Interviewer: The target is Holliday junction resolvase, with this sequence: MANAMKRKGDAYERVLRDYFRRHGFTDCERTKAGYERDAGDLHLSRTRNGPRVIVQAKDVRTPDWSGWLAGLRAQVDEAGAEVGFIVNKRSRPGKTPLHLAVMPLEQFTDLLIRAGYQDAGNRAGEWIE

The starting minibinder, our first baseline, is: MSEIKITIEIVPAKDKNGKPYSYIEIDFSDEDNESVLILVPEDLEDEEYVKRKRRQLKRIFGV

This is the structural model for those sequences.
Amino acid sequence: MANAMKRKGDAYERVLRDYFRRHGFTDCERTKAGYERDAGDLHLSRTRNGPRVIVQAKDVRTPDWSGWLAGLRAQVDEAGAEVGFIVNKRSRPGKTPLHLAVMPLEQFTDLLIRAGYQDAGNRAGEWIE
Amino acid sequence: MSEIKITIEIVPAKDKNGKPYSYIEIDFSDEDNESVLILVPEDLEDEEYVKRKRRQLKRIFGV
Repeated sequence: MANAMKRKGDAYERVLRDYFRRHGFTDCERTKAGYERDAGDLHLSRTRNGPRVIVQAKDVRTPDWSGWLAGLRAQVDEAGAEVGFIVNKRSRPGKTPLHLAVMPLEQFTDLLIRAGYQDAGNRAGEWIE
Repeated sequence: MSEIKITIEIVPAKDKNGKPYSYIEIDFSDEDNESVLILVPEDLEDEEYVKRKRRQLKRIFGV
């Protein structure tokens, strides 16, 4: 039985898919059938062994950050992915909506370290700016 | 002067059962744009951990 929230979620997934495709993830696709459990809404950086990155889209008014991230952990496991995050649409009166990236704090920190940003924070007293 | 302003704040929240926790919100903004990152710790009950991580993030982003 379809409902308004399901339709909103499906539409947002397509918007995000197109966004990621335009921004360097040309293989981004909505999750295909065949998984035993929920494997997220979008798969990015796809390989023959599955996606390296998954995304869960949320177009709902009231956020449930902790519950959403608990579900995301299970989705990452099901997909066999390395990284997962949520994109939440936040509507604002009189302004364009925000698209919030939501992820575990520990995952974001690891990504920054892999990108080389730890040098700014790893050496007490050596960072003079 | 027209550089991106970054703020990193600890924000209180409740889950759908009313249980409190805290998360980190990073706001990246300039005159025309705003981007928001929501970072939730694995251990929702450890307030000191969230404070330590906010300090680490402030060092990384230089704020």

All structures and effects on binding here are a model's predictions, presumably reasonable but not measured.

What happens with the binder edits L39F and P41L together?

Designer: L39 rests against target M103, L105 and F108, while P41 grazes target L105 and E106. The pair is predicted to weaken binding greatly, and no reliable pose emerges. Phenylalanine may be too bulky here, though either edit could be responsible.

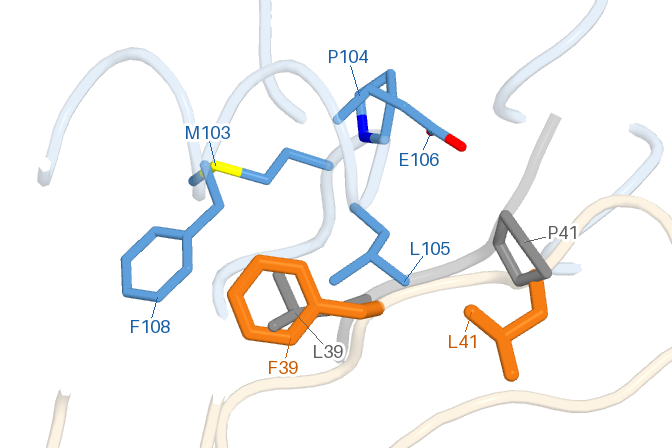
L39F and P41L are overlaid on the baseline pose near target M103, L105 and F108, with old side chains gray, new ones orange and target residues blue. Each close-up shows one of several predicted models, with close polar atoms joined by dashes; the text counts only contacts that most of the models share.

Interviewer: What about I38L?

Designer: I38, in the binder's third strand, touches target W65, L100 and V102 and forms backbone hydrogen bonds with A101 and M103. Predicted affinity is far lower, and the binder's placement becomes uncertain. Leucine is the same size, so isoleucine's branching near the backbone, which suits strands, probably matters.

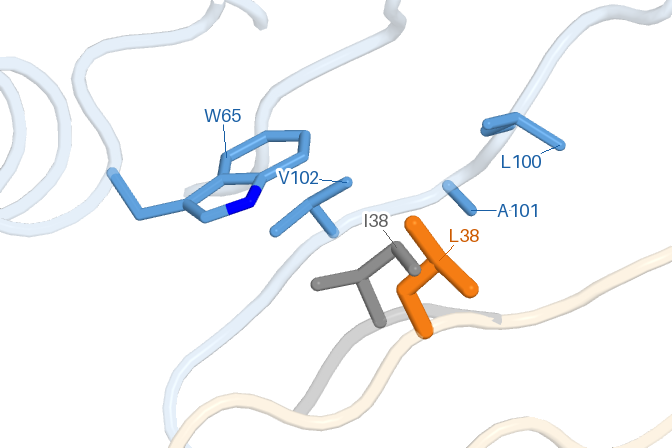
I38L is shown with target W65, L100, A101 and V102.

Interviewer: And Q56M, in the helix?

Designer: Q56 only brushes target T109. This design is predicted to bind more tightly and becomes the baseline. Methionine settles against T109, plausibly covering its methyl group better than a polar amide does.

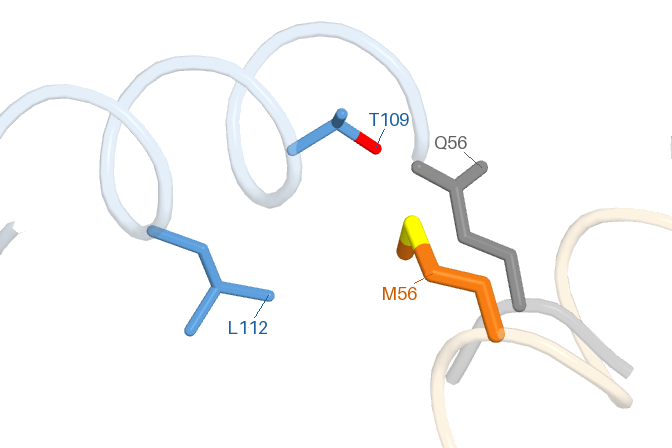
Q56M is shown with target T109 and L112.

Interviewer: What does R54A do nearby?

Designer: R54 has no lasting contact with the target. The edit is predicted to strengthen binding, so it joins the baseline. Alanine makes no steady contact either, leaving the gain unexplained by contacts, though it may stabilize the helix.

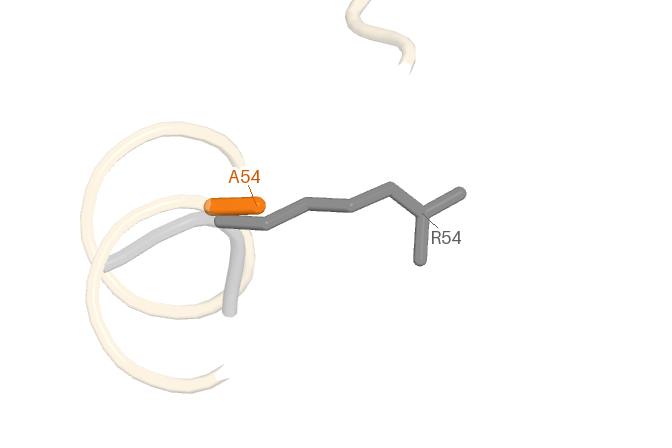
R54A is shown with no target residue close enough to draw.

Interviewer: How does I38R fare?

Designer: It replaces the isoleucine lying against target W65, L100 and V102. Binding is predicted to be much weaker. The binder adopts a different pose, where arginine forms a salt bridge with target E13, hydrogen-bonds to T31's backbone and touches A33, near the like-charged R30. The original nonpolar site presumably cannot accommodate a charge.

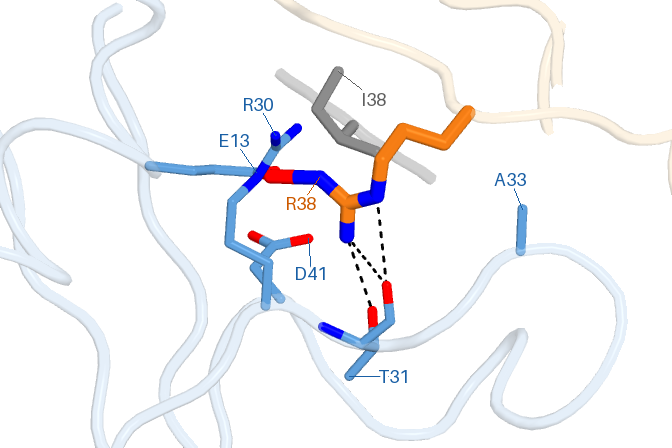
I38R is shown near target E13, R30, T31 and A33, with the old binder overlaid on the new pose.

Interviewer: And V40I with E42D?

Designer: V40 touches target L69 and pairs with the backbone of M103 and L105. Binder E42 forms a salt bridge with target R73 and contacts E106. Predicted affinity is much lower. I40 adds contact with target W65, but D42 lacks the salt bridge, and binder Y21 loses its hydrogen bond to target S66. Crowding by isoleucine or aspartate's shorter reach could be the cause.

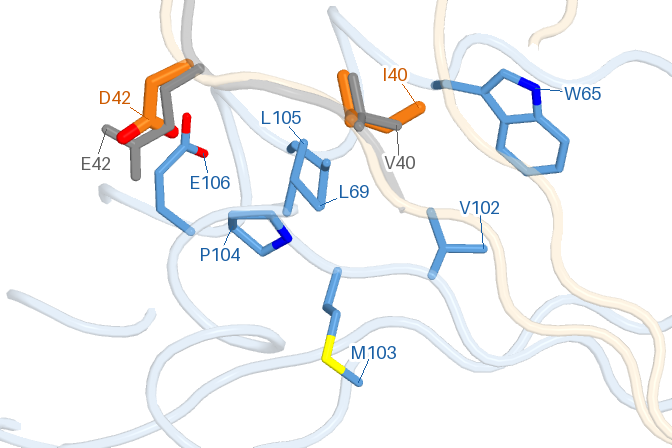
V40I and E42D are shown with target W65, L69, M103, L105 and E106.

Interviewer: What about reversing a helix charge with R55E?

Designer: R55 forms a salt bridge with target E129. Predicted affinity is essentially unchanged, and the baseline keeps arginine. Glutamate finds no steady partner, while binder L44 gains contact with target S66. That bridge seems to contribute little.

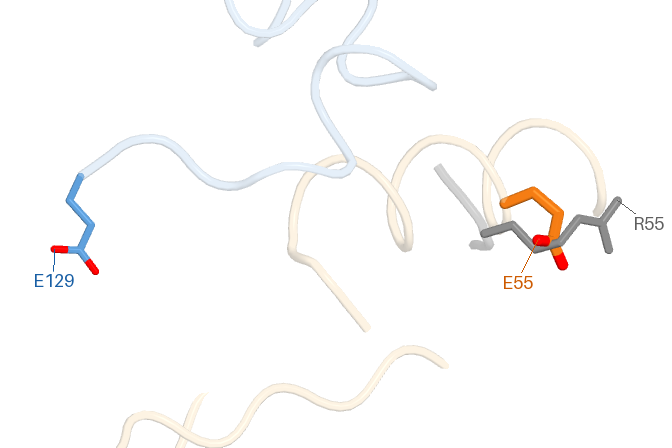
R55E is shown with target E129.

Interviewer: Back on the third strand, what does V36N do?

Designer: V36 lies against target L100 and shares a backbone hydrogen bond with A101. The edit is predicted to weaken binding sharply. Both contacts persist, so they don't explain it, but asparagine is polar and generally less suited to strands.

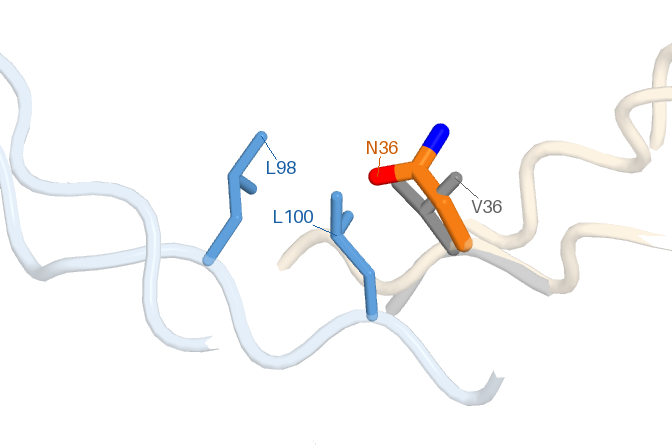
V36N is shown with target L98 and L100.

Interviewer: And I60F?

Designer: I60, on the helix, skims target L112 and Y117. This design is predicted to bind more weakly. The ring engages both more fully, but binder F61 loses contact with target F108, suggesting that the added bulk displaces a more useful interaction.

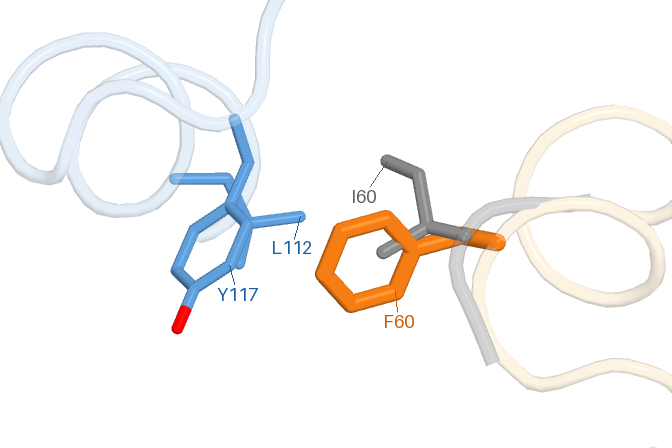
I60F is shown with target L112 and Y117.

Interviewer: What comes of L39E?

Designer: L39 sits among target M103, L105 and F108. With glutamate, predicted affinity is far lower, and there is no trustworthy pose. Burying a charge among those nonpolar side chains is probably costly.

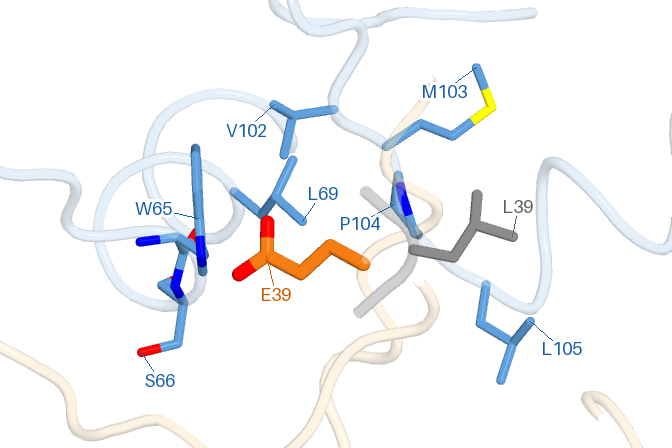
L39E is overlaid on the baseline pose near target V102, M103, P104 and L105.

Interviewer: How about E34V with P41H?

Designer: E34 forms a salt bridge with target R92 and touches L98, while P41 lies at the fringe of target L105 and E106. The design is predicted to bind much more weakly and cannot be placed with confidence. Losing the bridge may matter, but the histidine's effect can't be separated out.

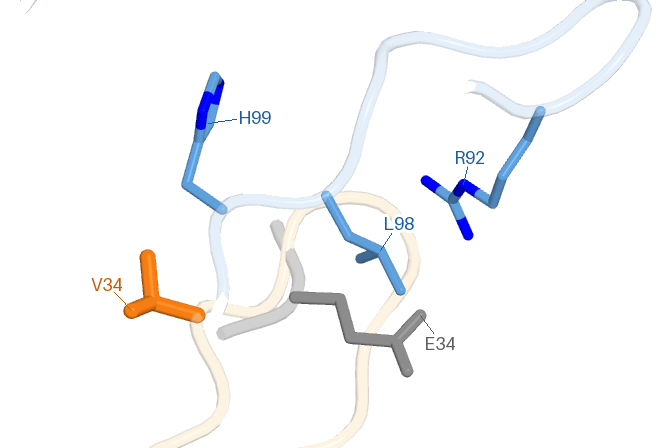
E34V is overlaid on the baseline pose near target R92, L98 and H99.

Interviewer: And P41Q alone?

Designer: That loop proline hardly reaches target L105 and E106. Predicted affinity stays about level, so the edit isn't kept. Glutamine leans on target L105. Binder Y49 also gains L105 but loses its hydrogen bond to target E106, and binder L44 meets target S66. Proline appears dispensable, though leucine or histidine might still fit poorly.

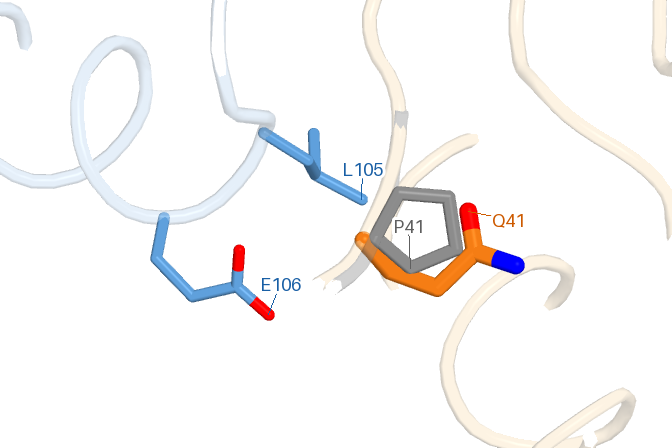
P41Q is shown with target L105 and E106.

Interviewer: What does V36L give?

Designer: Valine here touches target L100 and pairs with A101's backbone. Leucine is predicted to weaken binding greatly. It still reaches L100, but the backbone bond disappears, and binder L44 and Y49 change contacts as with P41Q. Taken with V36N, this suggests that valine's compact, branched shape matters beyond being nonpolar.

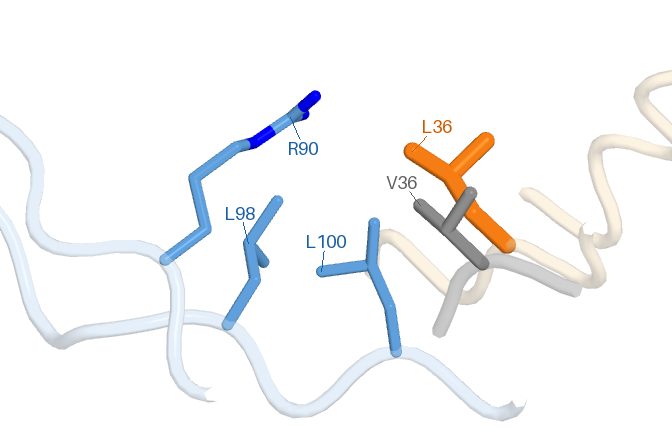
V36L is shown with target R90, L98 and L100.

Interviewer: And V40M?

Designer: V40 meets target L69 while its backbone bonds to M103 and L105. Predicted affinity is much lower, with no dependable pose. A longer side chain may crowd the strand pairing, which would also fit the design containing V40I.

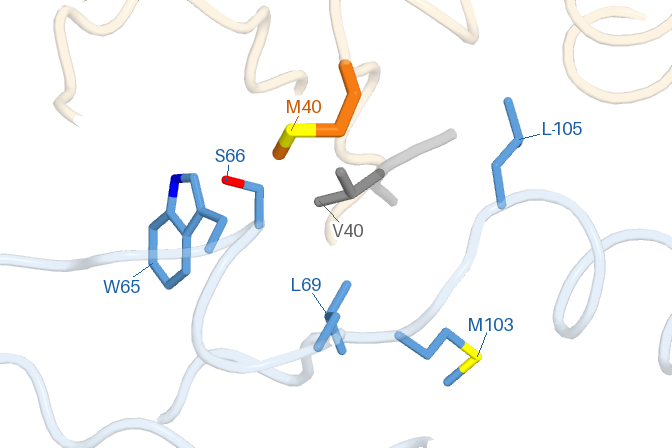
V40M is overlaid on the baseline pose near target W65, L69, M103 and L105.

Interviewer: What happens with S35G and K53S?

Designer: S35, on the third strand, has no steady target contact, and K53, on the helix, touches target L105. Together they are predicted to strengthen binding, and both enter the baseline. G35 still has no steady partner, and S53 retains L105. Binder L44 gains target S66, and binder Y49 trades its hydrogen bond to target E106 for contact with L105. Those shifts also accompany P41Q and V36L, so they don't explain the gain, and neither edit can be credited alone.

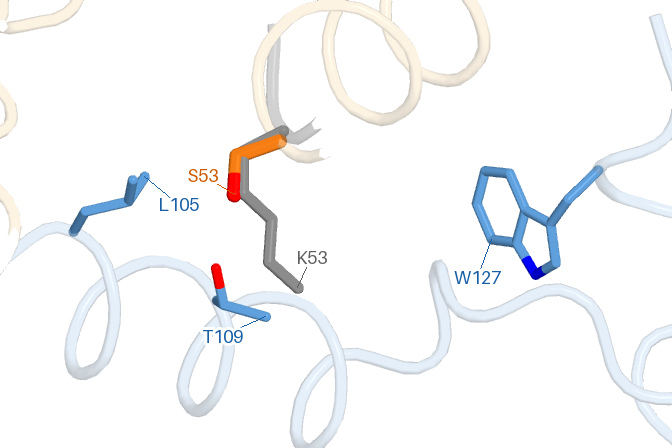
K53S is shown with target L105, T109 and W127.

Interviewer: How does Y49D fare?

Designer: Y49, on the helix, now lies against target L105 and E106. The design is predicted to bind far more weakly. Aspartate gives up that packing and puts a negative charge beside E106, which likely repels it.

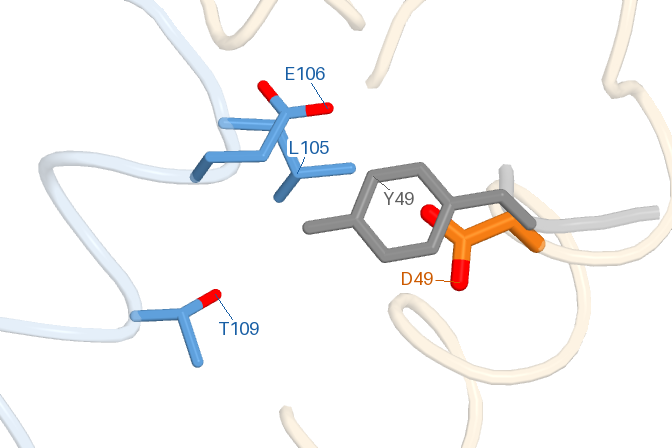
Y49D is shown with target L105, E106 and T109.

Interviewer: And Y21R?

Designer: Y21, on the second strand, rests on target S66 and hydrogen-bonds to its backbone. Predicted affinity is far lower, and the pose is uncertain. Flexible arginine probably cannot reproduce the ring's packing and the placement of its hydroxyl.

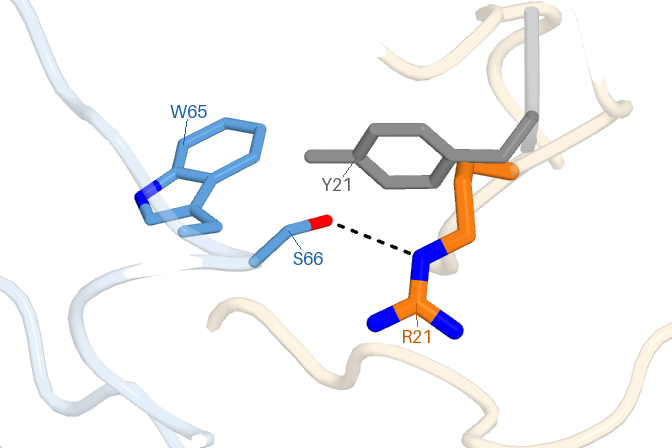
Y21R is shown with target W65 and S66.

Interviewer: Which design is best overall?

Designer: The one carrying S35G, K53S, R54A and Q56M, which is predicted to bind much more tightly than the start, with a confidently modelled interface. Its sequence is: MSEIKITIEIVPAKDKNGKPYSYIEIDFSDEDNEGVLILVPEDLEDEEYVKRSARMLKRIFGV

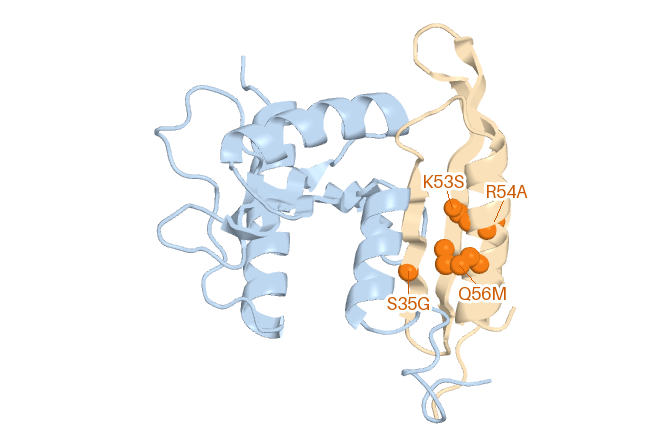
The final complex shows the target in pale blue and the binder in pale orange, with side chains that differ from the start as orange spheres.

Interviewer: What does this target want from a binder?

Designer: The predictions favor a nonpolar strand pairing with the backbone of target A101, M103 and L105. On the binder, that means compact valines at 36 and 40, isoleucine at 38, and leucines at 37 and 39 facing target F108. Around that core, they favor keeping binder Y21 against target S66 and binder Y49 against target L105 and E106. Binder E34 and E42 pair with target R92 and R73, though neither is tested alone.

The helix offers room for predicted gains, with methionine at 56 against target T109 and alanine at 54, while serine at 53 is favored together with the strand's G35. The predictions argue against charged, polar or reshaped side chains in the strand's core, an acid replacing Y49 beside target E106, and a bulky ring at binder position 60.